Scientist: The target is transposase InsN for insertion sequence element IS911, from Pseudomonas.

Target sequence: MILDTFVGRYYGAQLEAKSVRKSYSNEFKIKAAEMVLDDGESVPDVCESLGLGRTALRRWVEQLRQEREGQTPVGAKAITPEQQRIQELEALVRQKDRDIEILKKASALLLRDSKDRSR

Starting binder: LLMFIRRIRELEAQLRGYEAELAAVIAQGDSEDVYDRREHIRNIMDGLKDEIEDLQEEAARRLQ

Predicted starting complex, target first:
């Protein structure tokens, strides 16, 4: 078969090689974590019942606990809608801060140039 | 026993590869697209970690 097709498939397959190939919805993650946090089910039992990995479920349980306490996840996408909106707004603020710094530097250069010319 | 050690070593090599890929994606910034790719890689790594843990536990049981 064509080499460029094989390279693309090989690269993609390497990234998915031992994964659970599902992308779980936030609603599903919340419900699975609630079985542990709210219903008192054990992590192994929930994993067996829903076909989940232990490491992933442990992450979701801790993340839901932190988000309920009002903490915005760092380095991971929030699973609750409220915290996702906060992450979106924080990202927007960071972008606007970068834009402001660029404009500050440009304005300083223009002011310096204007001052030099007034002589 | 040797078979378990060999399999664990193979899985650890795969995990190191995904760790390197995750680090590269993190270096690209905090856009929404980067979060989805981070999550995908973390899901793969989660599965590898679980499998390594299971093999290590089985190997330990066989050494008794």
């Amino acid at each position: 078969m064509i080499l460029d097709t094989f390279v693309g498939r090989y690269y993609g397959a390497q990234l998915e090689a031992k994964s659970v190939r599902k992308s779980y919805s936030n609603e599903f993650k919340i419900k699975a974590a609630e079985m542990v946090l709210d219903d008192g089910e054990s992590v192994p039992d929930v994993c067996e019942s829903l076909g989940l990995g232990r490491t992933a479920l442990r992450r979701w349980v801790e993340q839901l606990r932190q988000e309920r306490e009002g903490q915005t996840p760092v380095g991971a996408k929030a699973i609750t809608p409220e915290q996702q909106r906060i992450q979106e707004l924080e990202a927007l603020v960071r972008q606007k801060d970068r834009d402001i710094e660029i404009l500050k530097k440009a304005s300083a250069l223009l002011l310096r140039d204007s001052k030099d010319r007034s002589r | 026993l040797l078979m378990f050690i060999r399999r664990i070593r193979e899985l650890e090599a795969q995990l190191r590869g995904y760790e390197a890929e995750l680090a590269a994606v993190i270096a690209q910034g905090d856009s929404e697209d980067v979060y989805d790719r981070r999550e995908h890689i973390r899901n793969i790594m989660d599965g590898l970690k679980d499998e390594i843990e299971d093999l290590q536990e089985e190997a330990a049981r066989r050494l008794q």

Colleague: All the structures and outcomes here are computed from predictions of the interface, rather than measured.

Scientist: Round 1 makes the binder replacements E39Q and I44N. Glu39 forms salt bridges with target Lys29 and Arg59, while Ile44 grazes target Lys18. What happens?

Colleague: The variant comes out behind the starting design in the prediction and cannot be placed reliably on the target. Losing the charge at 39 may contribute, but the replacements aren't separated.

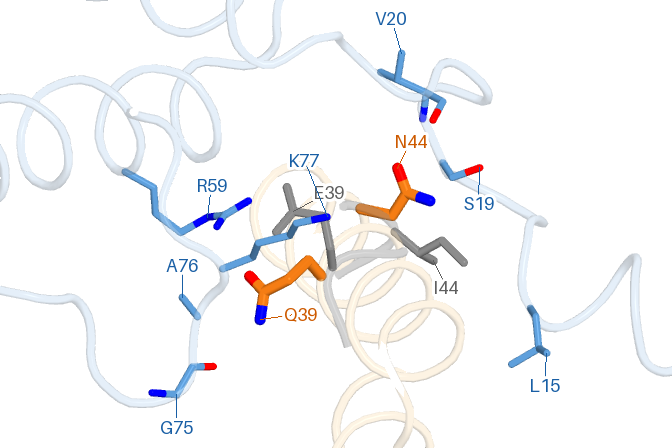
E39Q and I44N overlaid on the starting pose near target Leu15, Ser19 and Arg59, with old side chains gray, new ones orange and target residues blue. Dashes in these pictures mark polar contacts in a single prediction; the description keeps to bonds found in a majority of the models.

Scientist: So the start remains the parent, our best design so far. Round 2 tries D36Q, at a position with no stable contact, and E39D, which shortens that bridging glutamate.

Colleague: They come out about level, and the parent stays. The binder shifts, and neither new residue holds a contact. The Glu39 bridges therefore seem dispensable in this particular combination.

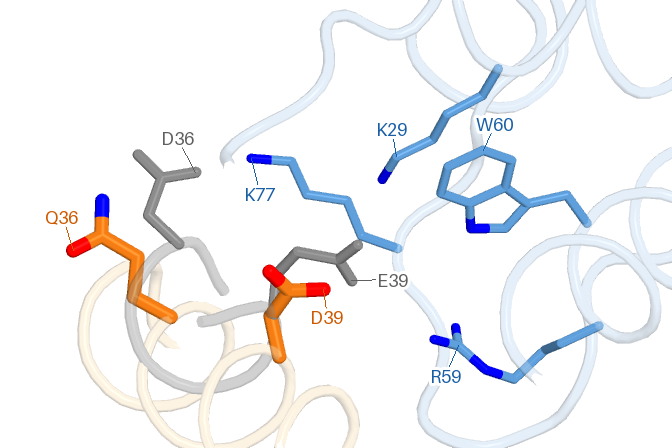
D36Q and E39D with target Lys29, Arg59, Trp60 and Lys77.

Scientist: Round 3 pairs I44H, beside target Lys18, with D50E. Binder Asp50 has a salt bridge to target Arg54 and hydrogen bonds to the target backbone at Arg54 and Thr55.

Colleague: The prediction puts this behind, with no dependable placement. Glutamate keeps the charge, but its extra carbon may misalign those hydrogen bonds. His44 could also be responsible.

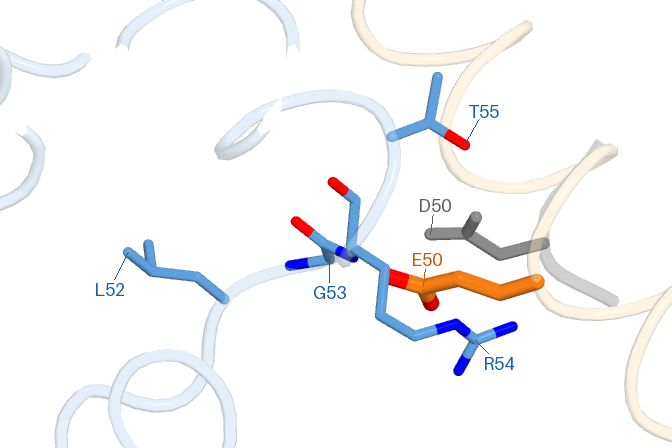
D50E overlaid on the parent pose beside target Gly53, Arg54 and Thr55.

Scientist: Round 4 combines R7D with E39Q. Binder Arg7, in helix 1, has no regular partner, while Glu39 pairs with target Lys29 and Arg59.

Colleague: It comes out behind, and its position is uncertain. Both variants carrying Gln39 now trail, which hints that the acid matters, though each has another replacement.

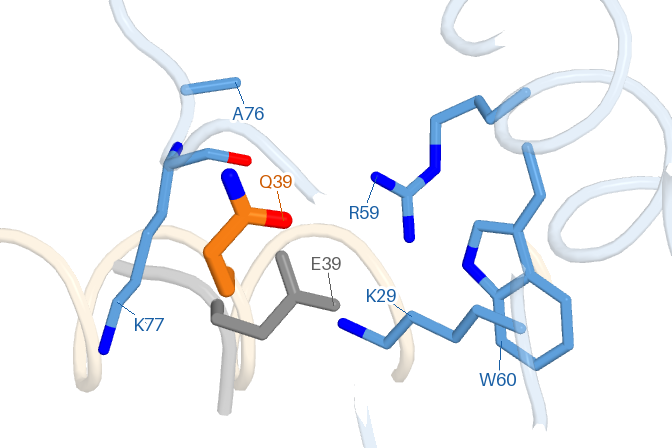
E39Q overlaid on the parent pose near target Lys29 and Arg59.

Scientist: What about R7E and D46W in round 5? Arg7 is outside the interface, but binder Asp46 rests against target Thr55 and Ala56 and bridges to Arg59.

Colleague: That pair falls behind, without a convincing modelled complex. Tryptophan removes the charge and may be too bulky for this spot, although the charge reversal at 7 could contribute.

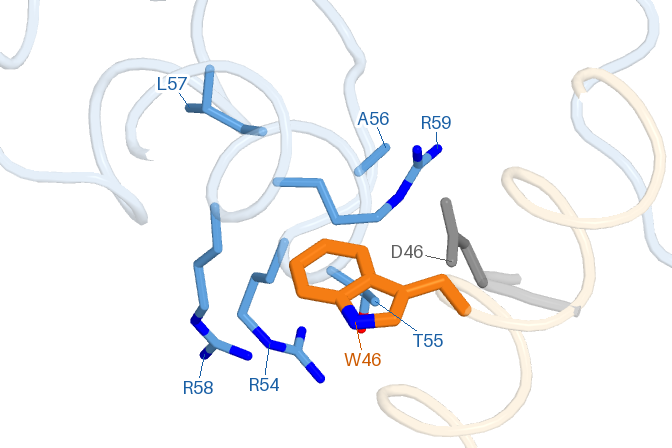
D46W overlaid on the parent pose near target Thr55, Ala56 and Arg59.

Scientist: Round 6 brings Q14V, Y18V and E39Y. Of these binder residues, only Glu39 steadily engages the target, through its salt bridges.

Colleague: The variant comes out behind, and its contacts can't be trusted. Tyrosine cannot supply the acid's charge, and valines tend to suit helices poorly, so helix 1 may suffer too.

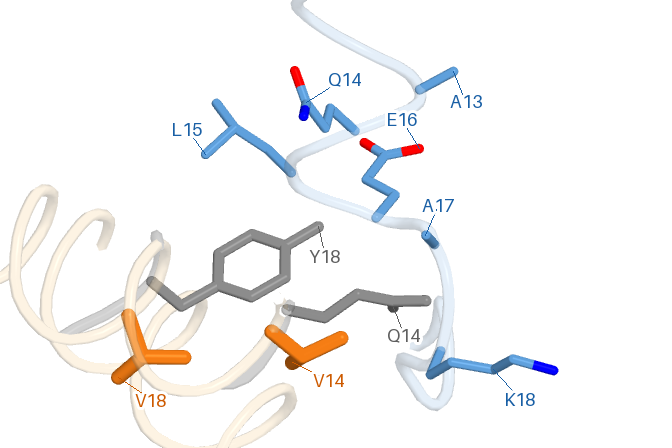
Q14V and Y18V overlaid on the parent pose near target residues Ala13 through Lys18.

Scientist: Round 7 has R37L, H40Q and L48D, all in binder helix 2 at positions lacking stable target contacts.

Colleague: It lands behind in the prediction, with no clear placement. The contacts don't explain that. Possibly a charge at 48 disturbs packing between the binder's own helices.

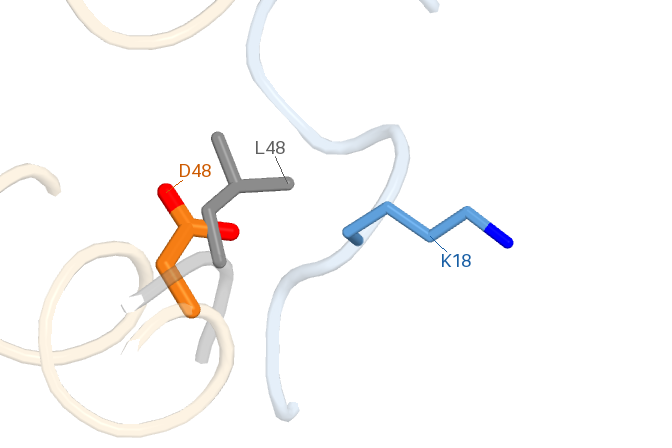
L48D overlaid on the parent pose with target Lys18.

Scientist: Round 8 tries E32D, I44Q and D50Y. Binder Glu32 bridges to target Lys77, Ile44 brushes target Lys18, and Asp50 holds target Arg54 and Thr55.

Colleague: These come out behind, leaving the arrangement unresolved. I suspect tyrosine cannot reproduce the compact aspartate's hydrogen bonds, but the other replacements may share the blame.

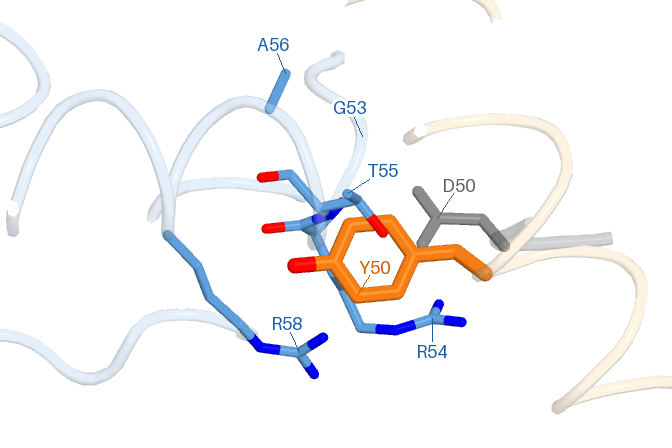
D50Y overlaid on the parent pose near target Arg54, Thr55 and Arg58.

Scientist: And H40L with E51W in round 9? Neither original residue touches the target consistently.

Colleague: The parent stays ahead, and the variant has no reliable pose. Both replacements make the binder more hydrophobic, but the contacts offer no explanation.

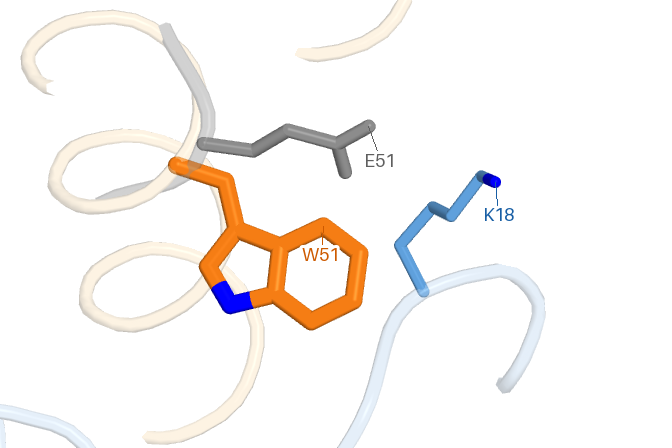
E51W overlaid on the parent pose with target Lys18.

Scientist: Round 10 makes I5Y and L48I. Binder Ile5 and Leu48 also lack lasting target contacts.

Colleague: This comes out ahead in the prediction and becomes the parent. Neither new residue engages the target steadily, but the binder shifts and its Arg38 now rests on target Gly75. The effect may be indirect, through helix packing, and I can't assign it to either replacement.

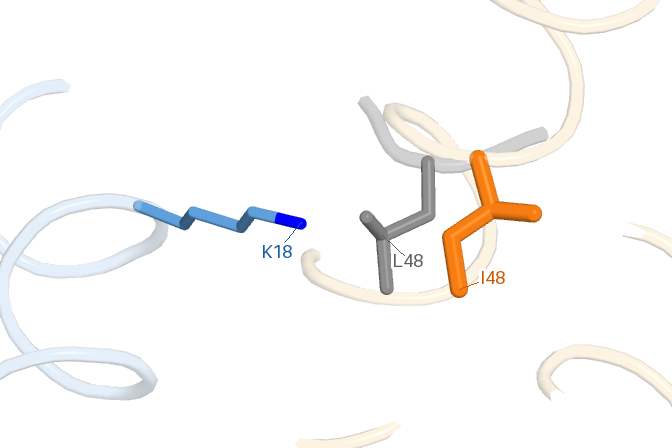
L48I with target Lys18.

Scientist: Round 11 adds Y35Q and R38A. In this parent, Tyr35 lies against target Gly75, Ala76 and Gln87, and Arg38 both touches target Gly75 and hydrogen bonds to its backbone.

Colleague: The pair comes out far ahead, and both carry forward. Binder Gln35 meets target Ala76 and Lys77, while Ala38 only skims target Gly75. The pose moves, binder Asp30 gains a salt bridge to target Arg94, and binder Arg42 hydrogen bonds to the backbone of target Val74. Smaller side chains may let the helix settle better against this target loop.

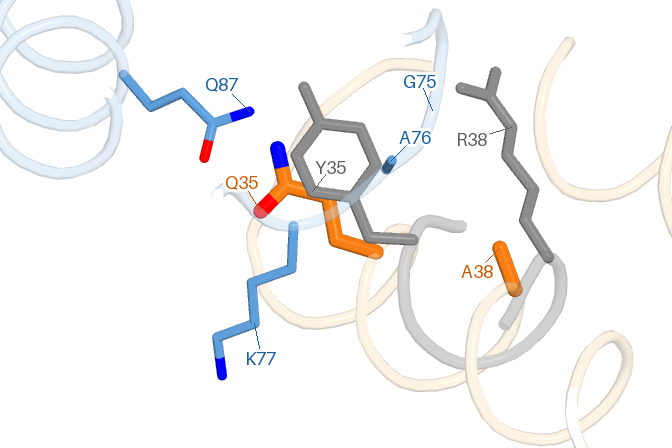
Y35Q and R38A with target Gly75, Ala76, Lys77 and Gln87.

Scientist: Round 12 tries E32V and E39D. Glu32 lies along target Lys77 and pairs with its charge, and Glu39 still bridges to target Lys29 and Arg59.

Colleague: That ends up behind. Val32 has no stable contact, and Asp39 keeps target Lys29 but loses Arg59. As the binder moves, its Gln35 leaves target Ala76 and its Arg42 loses the bond to target Val74. Charge at 32 and reach at 39 may both help hold this pose.

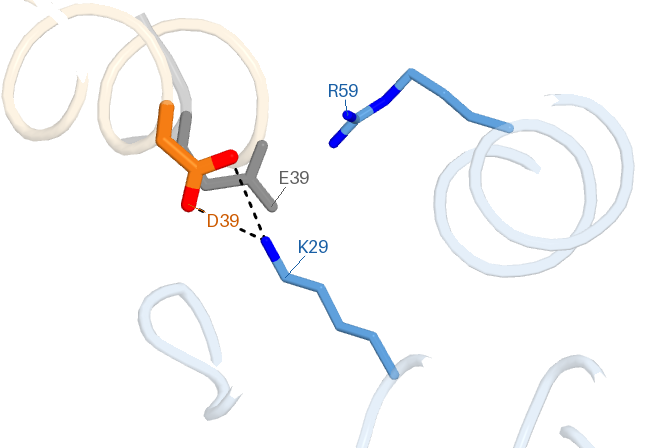
E39D with target Lys29 and Arg59.

Scientist: Round 13 is E21A with A38V. Binder Glu21 has no consistent target partner, and Ala38 just reaches target Gly75.

Colleague: The prediction puts it far behind. Val38 still only grazes that glycine, but the pose changes, and binder Glu32, Arg42 and Asn43 lose their bonds to target Lys77, Val74 and Arg59, respectively. A branched side chain at 38 may seat the helix less well, though Ala21 could matter too.

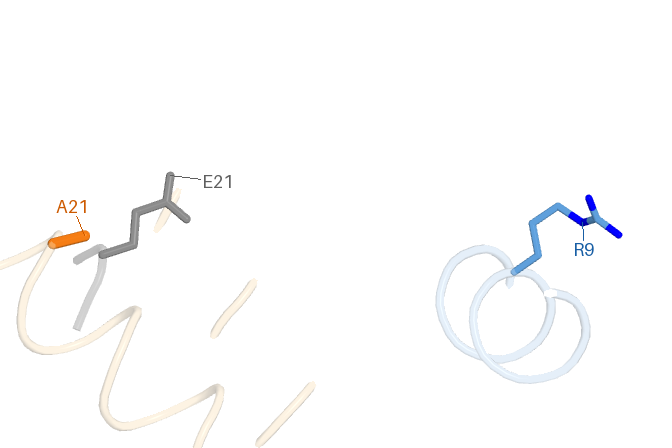
E21A with target Arg9.

Scientist: Round 14 makes R42K and D46S. Binder Arg42 bonds to target Val74 and lies against target Arg59 despite their like charges. Binder Asp46 bridges to that same arginine and touches target Thr55 and Ala56.

Colleague: This comes out far behind, with no trustworthy placement. Lysine lacks arginine's flat, hydrogen-bonding head, and serine removes an acid that may offset the neighboring positive charges. Either loss could account for it.

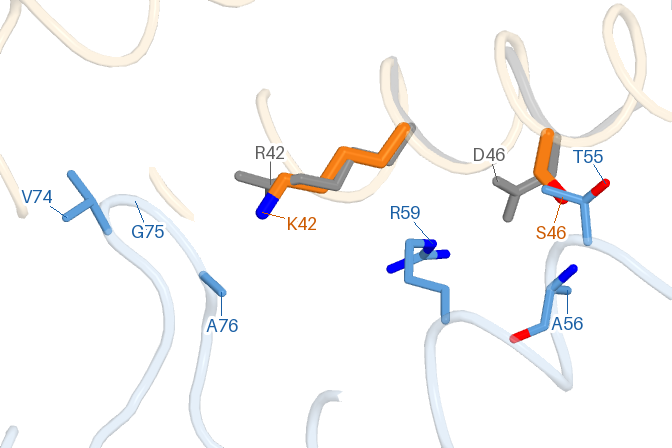
R42K and D46S overlaid on the parent pose near target Thr55, Ala56, Arg59 and Val74.

Scientist: How do H40E and E51Q fare in round 15? Neither binder position keeps a target contact.

Colleague: They come out behind. Both remain unengaged, yet the binder shifts, separating its Gln35 from target Ala76 and breaking the bond from its Arg42 to target Val74. Redistributing charge might cause that, but no direct contact explains it.

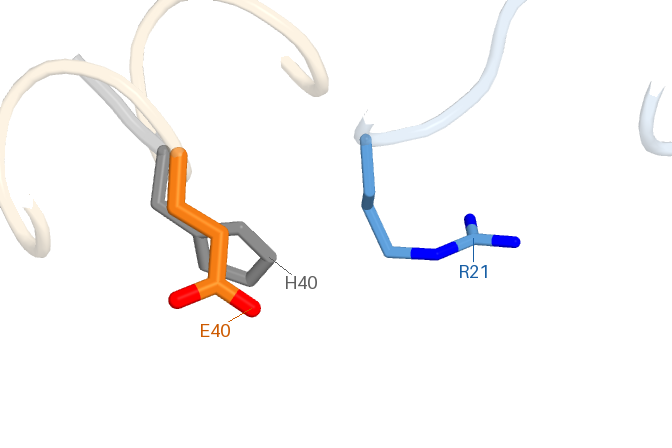
H40E with target Arg21.

Scientist: Round 16 combines D30P, Q35Y and I48L. Asp30, in the binder's loop, bridges to target Arg94, Gln35 touches target Ala76 and Lys77, and Ile48 has no steady partner.

Colleague: This comes out ahead in the prediction, and all three are kept. Pro30 rests against target Arg94, Tyr35 spreads across target Gly75, Ala76, Lys77 and Gln87, and Leu48 stays unengaged. Binder Asp36 loses a salt bridge to target Lys77. Broader packing and a stiffer loop may outweigh the lost charge pairs. Since 35 and 48 return to their starting residues, the earlier gains don't establish that Gln35 or Ile48 helps.

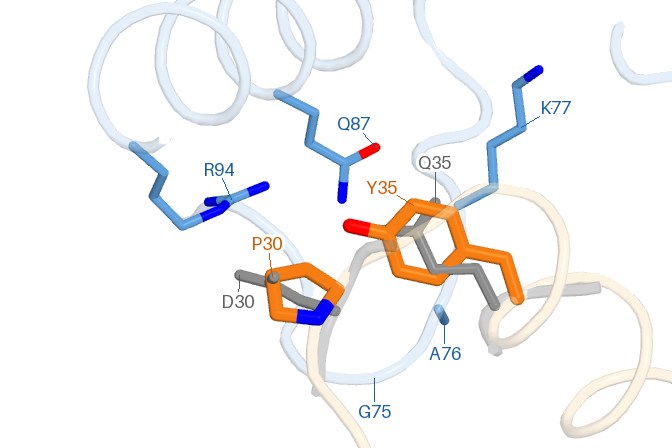
D30P and Q35Y with target Gly75, Ala76, Lys77, Gln87 and Arg94.

Scientist: Which design is best overall?

Colleague: The one from round 16, which differs from the start by I5Y, D30P and R38A. It comes out far ahead of the start, with a confidently predicted interface.

Final binder: LLMFYRRIRELEAQLRGYEAELAAVIAQGPSEDVYDRAEHIRNIMDGLKDEIEDLQEEAARRLQ

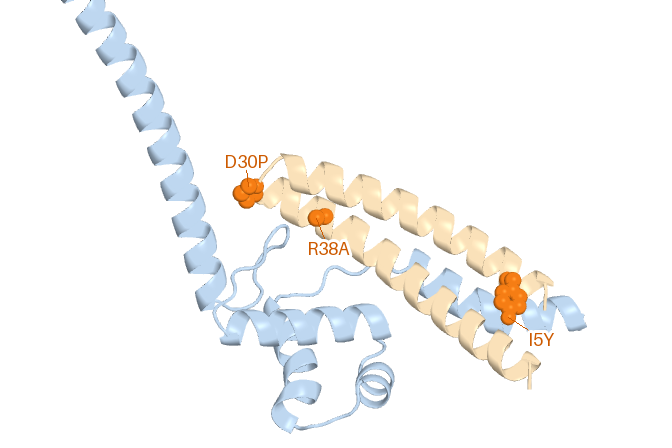
The whole final complex, with the target pale blue, the binder pale orange and side chains that differ from the start as orange spheres.

Scientist: What does this target want from a binder?

Colleague: The predictions favor a helix that presents acids to the target's basic residues. Binder Glu32 meets target Lys77, Glu39 meets target Lys29 and Arg59, and Asp46 meets target Arg59. Binder Asp50, Glu53 and Asp54 gather around target Arg54, with the short Asp50 also bonding to the target backbone.

Against the target loop from Val74 to Lys77, the best binder has a small alanine at 38, a broad tyrosine at 35, where glutamine also serves, and Arg42, now bonding to the backbone of target Gly75. Binder Asn43 hydrogen bonds to target Arg59, and binder Pro30 packs against target Arg94.

Because replacements come in groups, individual preferences remain inferences. Still, the predictions argue against removing the acids at 32, 39 or 46, enlarging Asp50, putting valine at 38, or changing Arg42 and Asp46 together. They also favor caution outside the interface, where replacements can shift the whole binder.